Reshaping a minibinder for a DUF86 protein

The surface we are looking at belongs to a DUF86 domain-containing protein from Sphingomonas oligophenolica. It is a stretch of helix and connecting loop where nonpolar side chains lie among charged ones, and a 63-residue minibinder covers it.

The target sequence is: MSSRRVADRLTDVIDNIDAIARYIGTSTFEDYAADRLRKDATERCLERIIEAVVKIGNEQMSVVDPAFPVERARGLGNMLRHAYEEIDEGLIYNVVVDELPRLRAACAAALAS

The starting binder is: MTKKQIKSKIYAETLAVLDDNMDWFVEYLKGLSEEELEEILKKLEKMNDEERKKFVEELKKAA

The binder's first helix and the following loop run across target residues E71 to E89. Every structure and every shift in binding here comes from computation, and none has been checked by experiment. Each candidate is built on the baseline, the best design so far, and compared with it. Changes are always in the binder.

We begin with K4E, Y11Q, L15K and D23E. Binder K4 rests on target D88 and pairs with E89, Y11 lies against target M79 and hydrogen-bonds to E86, L15 nestles among target R72, G75, L76 and M79, and D23 grazes target H82. This candidate is predicted to bind much more weakly. No reliable pose emerges. A charge in the nonpolar patch or an acid beside acids could be responsible, but we cannot separate the changes.

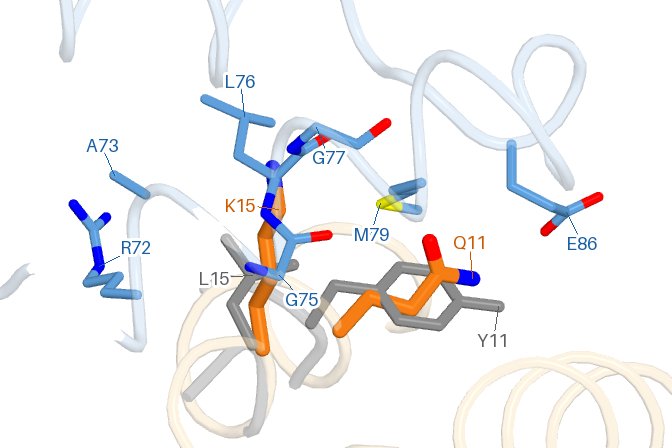
L15K and Y11Q laid onto the earlier pose near target R72, G75, L76, M79 and E86, with old side chains gray, new ones orange and target residues blue. Only one of the repeated predictions is pictured each time, with dashes for its possible hydrogen bonds; the text follows the consensus of the predictions, so the two can differ.

Next, L15I alters the leucine that sits on target R72, G75, L76 and M79. Predicted binding is essentially unchanged, so the baseline stays. Isoleucine keeps G75, L76 and M79 but not R72. Elsewhere, binder D19 gains a salt bridge to target R74 and binder K4 leaves target D88. A similarly sized hydrophobe seems to serve equally well.

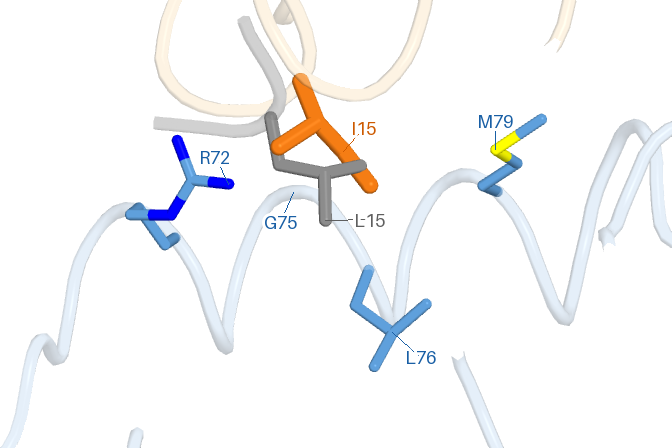
L15I beside target R72, G75, L76 and M79.

K4H and L15E together replace the lysine paired with target E89 and that same leucine. The modelled interface deteriorates sharply. The binder has no dependable placement. Burying a carboxylate against target L76 and M79 is plausibly costly, though the histidine may contribute.

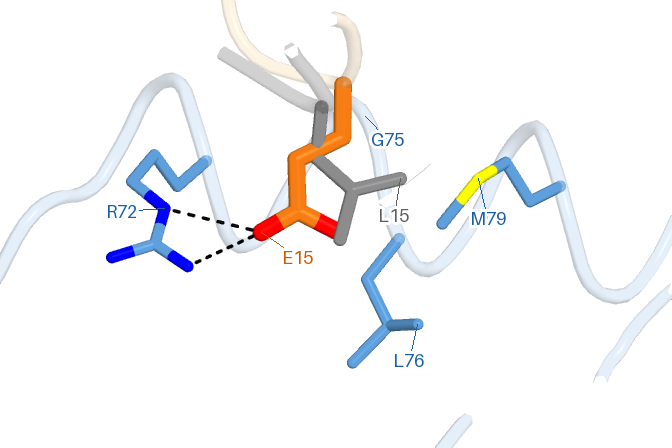
L15E with target R72, G75, L76 and M79.

What about K4W alone, replacing the lysine beside target D88 and E89? It is expected to hurt. Tryptophan finds no lasting partner, and binder K7 loses its salt bridge to target E86. Binder K30 picks up that bridge, but binder E27 also comes close to E86, acid against acid. This acidic edge probably suits a positive charge better than a large ring.

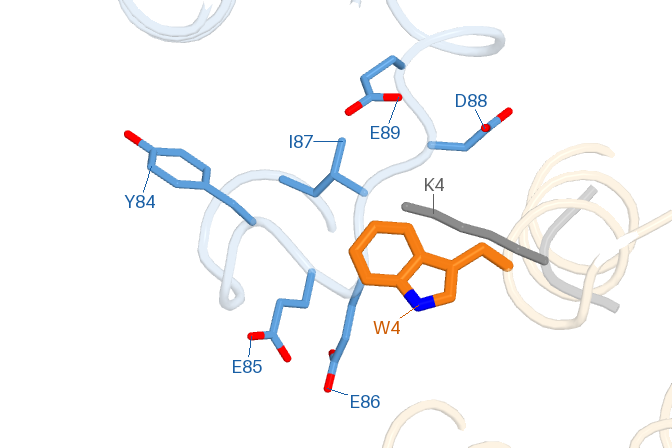
K4W near target E86, D88 and E89.

Now L15I returns with A16E, which changes an alanine lying against target E71 and R72. The prediction is about level with the baseline, which we keep. The glutamate retains both contacts and forms a salt bridge with R72, while I15 touches target R72, G75 and L76. An exposed ion pair may barely repay the water it displaces.

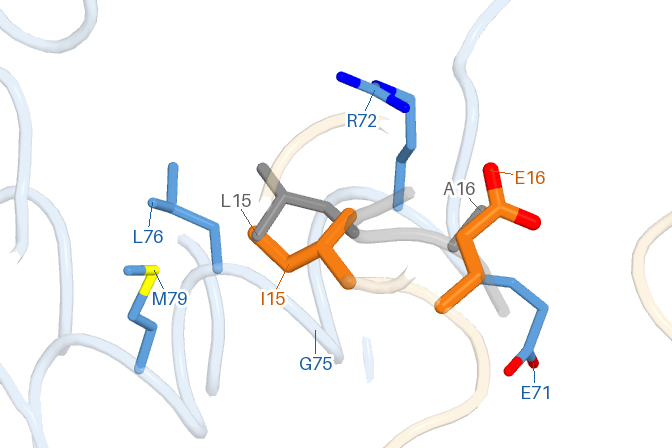
L15I and A16E with target E71, R72, G75, L76 and M79.

L15V shortens the leucine over target L76 and M79, and K30E reverses a charge that only brushes target E85 and E86. The pair is predicted to bind more weakly. The pose is uncertain. Valine may underfill the patch, or the new acid may repel the target's glutamates.

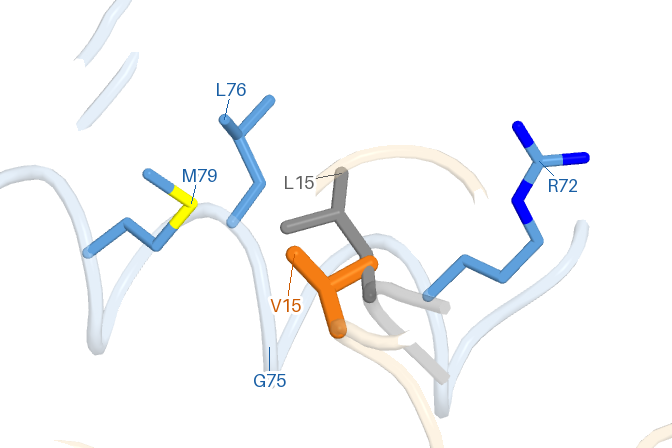
L15V beside target R72, G75, L76 and M79.

We turn to S8N, at a serine resting on target D88. The modelled interface improves, and this becomes the baseline. Asparagine hydrogen-bonds to the backbone of target E86 and D88 and lies against I87 and D88. Its longer reach to the target's loop seems to outweigh a lost backbone hydrogen bond between binder D19 and target N78.

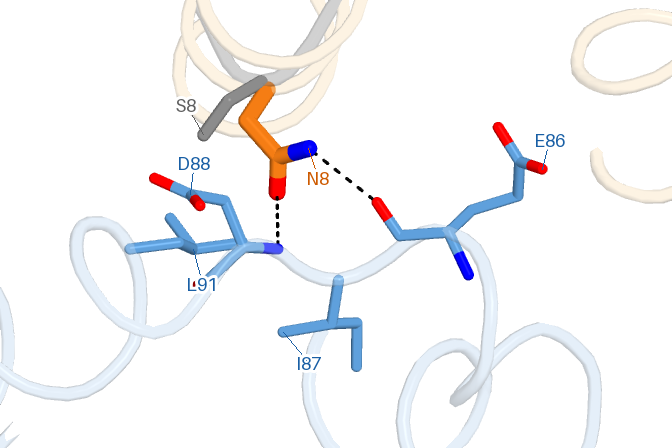
S8N with target E86, I87, D88 and L91.

The next candidate combines K4A, K7A, N8S and A16G. Binder K4 now leans on target E86 and D88, K7 pairs with E86, N8 holds the target's loop backbone, and A16 touches target E71 and R72. Together the changes are expected to hurt badly. No trustworthy pose remains, perhaps because so many contacts are trimmed at once.

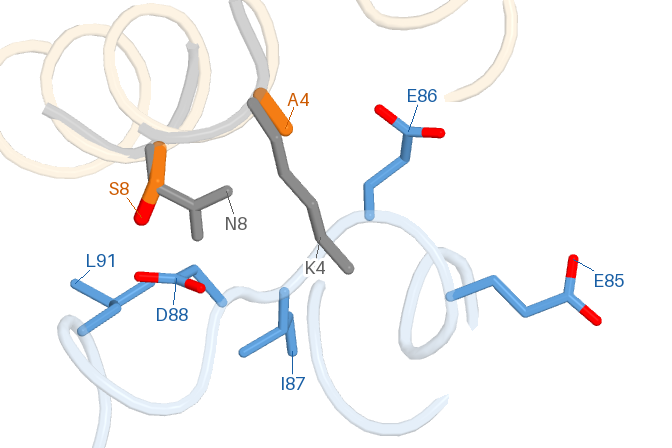
N8S and K4A laid onto the earlier pose near target E86, I87 and D88.

D20S changes a loop aspartate that has no consistent contact with the target. The candidate is predicted to bind more weakly. Serine has none either, so the contacts do not explain the result.

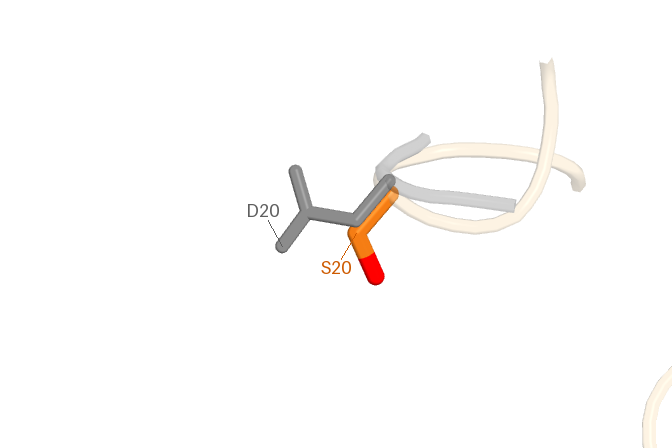
D20S, with no target residue close enough to draw.

A16K puts a long, positive side chain where alanine meets target E71 and R72. The modelled interface deteriorates severely. The binder shifts, leaving the lysine only skimming target E71, G75 and N78. Despite some new contacts, binder Y11 loses its hydrogen bond to target E86, and binder A12 and L15 lose their hold on target R72. Since glutamate was tolerated here alongside L15I, a positive charge beside R72 is a likelier problem than length.

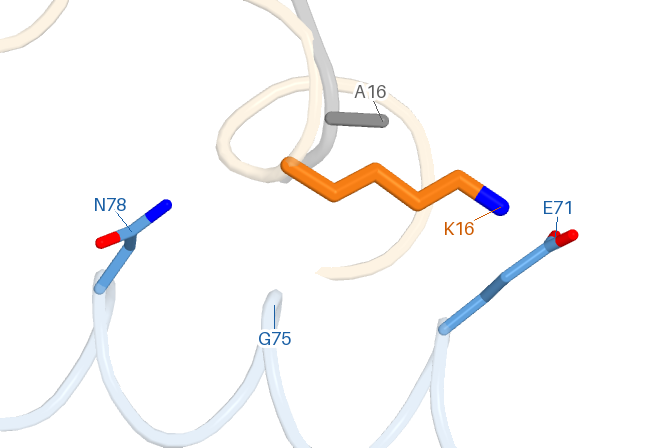
A16K near target E71, G75 and N78, with the old binder laid onto the new pose.

In the second helix, D23P replaces the aspartate that grazes target H82. This is expected to hurt. Proline makes no persistent contact, and its rigid backbone may disturb the helix.

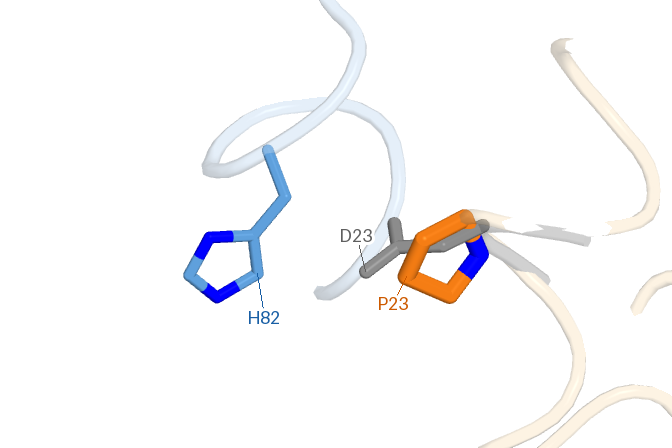
D23P near target H82.

Then come K7R, A12W, D20S and M22I. Binder K7 pairs with target E86, the A12 backbone hydrogen-bonds to target R72, D20 has no regular partner, and M22 lies on target N78 and M79. This candidate is predicted to bind more tightly, and all its changes are carried forward. R7 and I22 preserve the old contacts, and S20 still has no partner. W12 keeps the backbone bond and adds packing against target R72, L91 and V95. That extra nonpolar coverage is an appealing explanation, but this candidate cannot assign the credit.

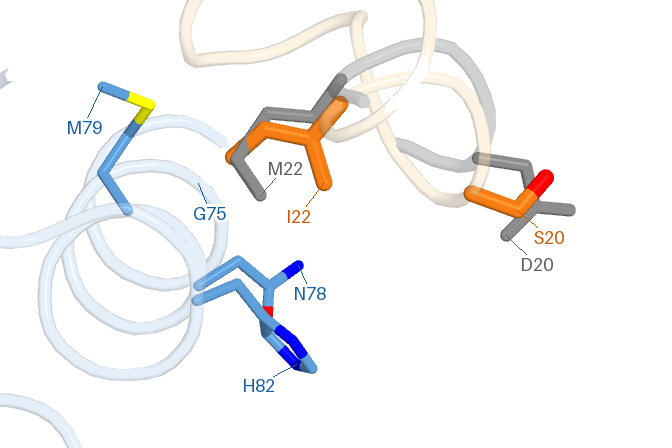
M22I and D20S with target G75, N78, M79 and H82.

N8L replaces the asparagine bonded to the backbone of target E86 and D88, while N48T changes a residue off the interface. The modelled interface improves, giving us a new baseline with both. Leucine gives up those hydrogen bonds and settles on target L91, and T48 stays clear of the target. Binder K30 gains a salt bridge to target E85, while binder A16 loses target R72. Leucine may complement W12 on L91, although neither change is tested alone.

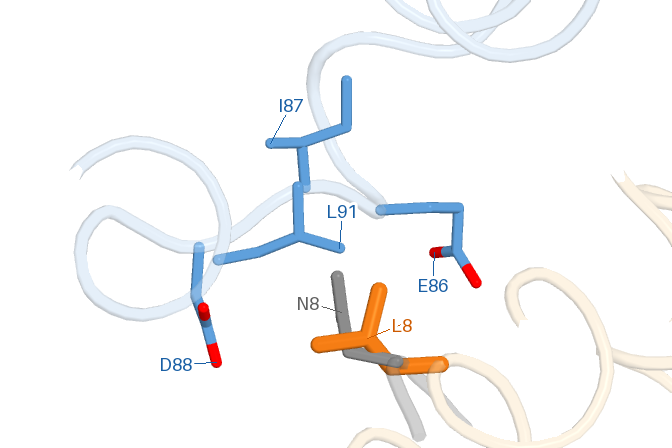
N8L with target E86, I87, D88 and L91.

Consider I22A, at the isoleucine covering target N78 and M79. Much weaker binding is predicted. The model cannot place this binder with confidence. Methionine and isoleucine both served here, so alanine is probably too small to cover M79.

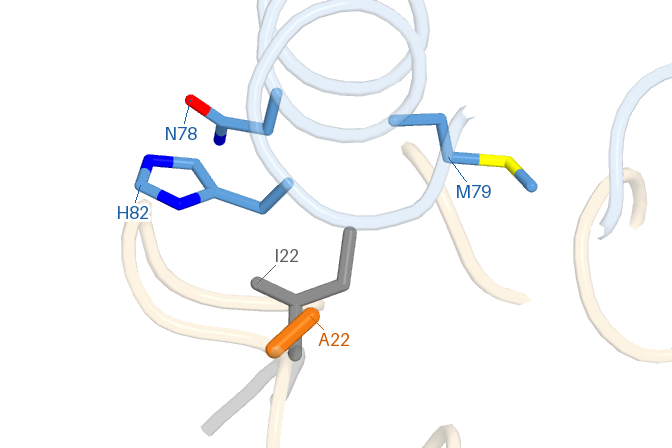
I22A laid onto the earlier pose near target N78, M79 and H82.

T14I changes a first-helix threonine with no stable target contact. It is expected to help, and it joins the baseline. Isoleucine makes no stable contact either, but binder L18 now rests on target M79. The benefit may be indirect, through the way the helix supports the following loop.

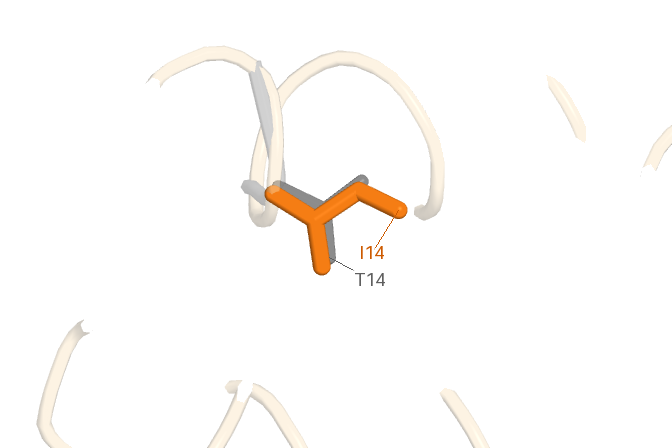
T14I, with no target residue near enough to show.

R7Y replaces the arginine that forms a salt bridge with target E86. The modelled interface deteriorates greatly. No convincing pose is found. Lysine and arginine both paired with E86, so losing the positive charge is the likely cause.

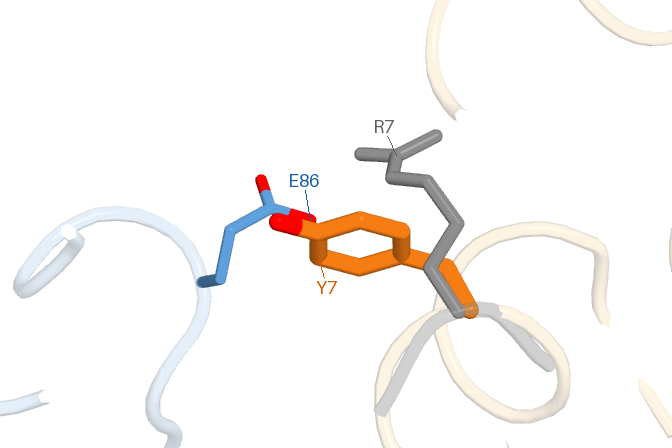
R7Y laid onto the earlier pose beside target E86.

With W12E we change the tryptophan that lies on target L91 and bonds through its backbone to target R72. The candidate is predicted to bind more weakly. The backbone bond survives, but the L91 contact goes, as do binder Y11's hydrogen bond to target E86 and binder I22's contact with target M79. This suggests that the ring's nonpolar surface matters.

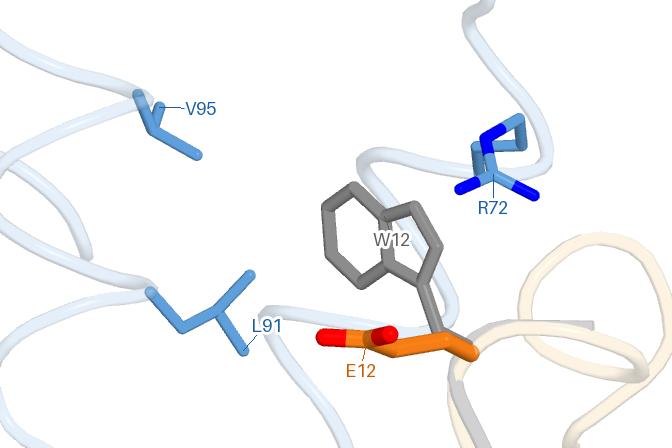
W12E with target R72, L91 and V95.

R7L and S20E alter the arginine paired with target E86 and a serine now just brushing target N78 and H82. They are expected to hurt considerably. The binder's placement becomes unreliable. Removing the charge at position 7 fits what we saw with tyrosine, though the glutamate may share the blame.

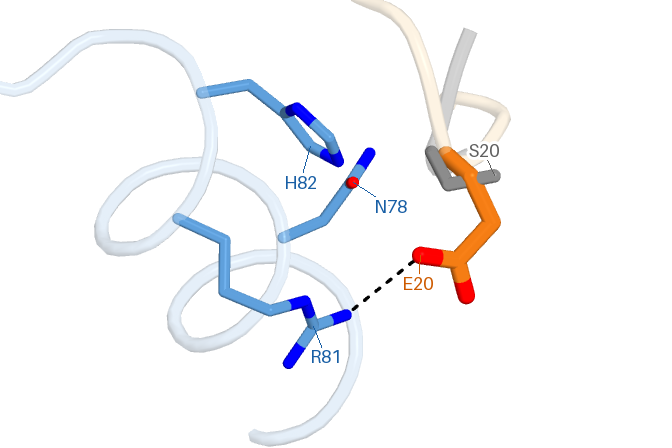
S20E near target N78, R81 and H82.

L8F and I22F enlarge the leucine on target L91 and the isoleucine now on target M79, H82 and A83. The prediction is for far weaker binding. F8 touches target M79, I87, D88 and L91, and F22 touches N78, M79 and A83. However, binder L15 loses target R72, and binder L18 loses both its backbone bond to target N78 and its packing on M79. One or both rings may crowd their neighbors out of position.

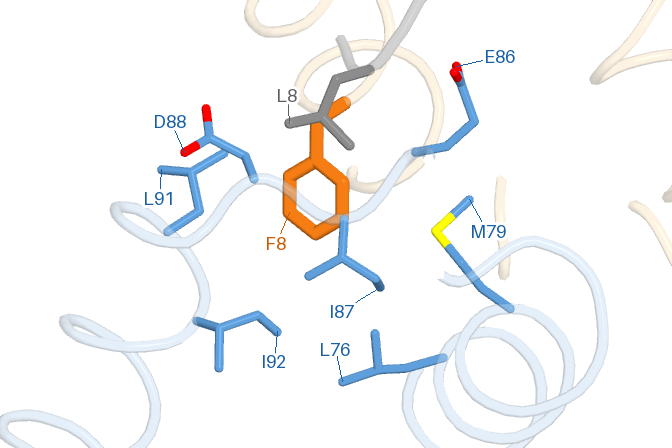
L8F among target M79, I87, D88 and L91.

The best design overall is therefore the baseline reached with T14I. It carries K7R, S8L, A12W, T14I, D20S, M22I and N48T, has a confidently modelled interface, and is predicted to bind far more tightly than the start.

Its sequence is: MTKKQIRLKIYWEILAVLDSNIDWFVEYLKGLSEEELEEILKKLEKMTDEERKKFVEELKKAA

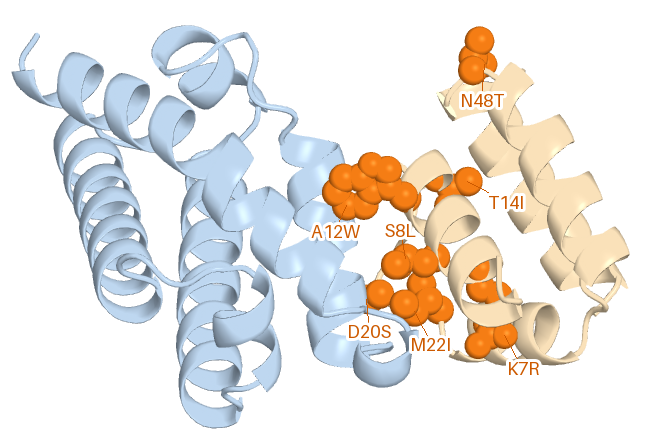
The final complex, with the target pale blue, the binder pale orange and side chains that differ from the start as orange spheres.

So what does this target want? The predictions favor a nonpolar center: leucine or isoleucine at binder position 15 over target G75, L76 and M79, with binder Y11, L18 and a medium-sized hydrophobe at 22 gathered around M79. They favor covering target L91 with binder L8 and W12, backed by isoleucine at 14. Along the acidic edge, they favor lysine or arginine at binder position 7 and the Y11 hydrogen bond, both directed at target E86, with lysines at 4 and 30 nearby.

They argue against removing the charge at binder position 7, placing tryptophan at 4, lysine at 16 or proline at 23, and shrinking 22 to alanine. Glutamate at 12 and paired phenylalanines at 8 and 22 are also disfavored, as is a charge at 15, though that was only tried alongside other changes.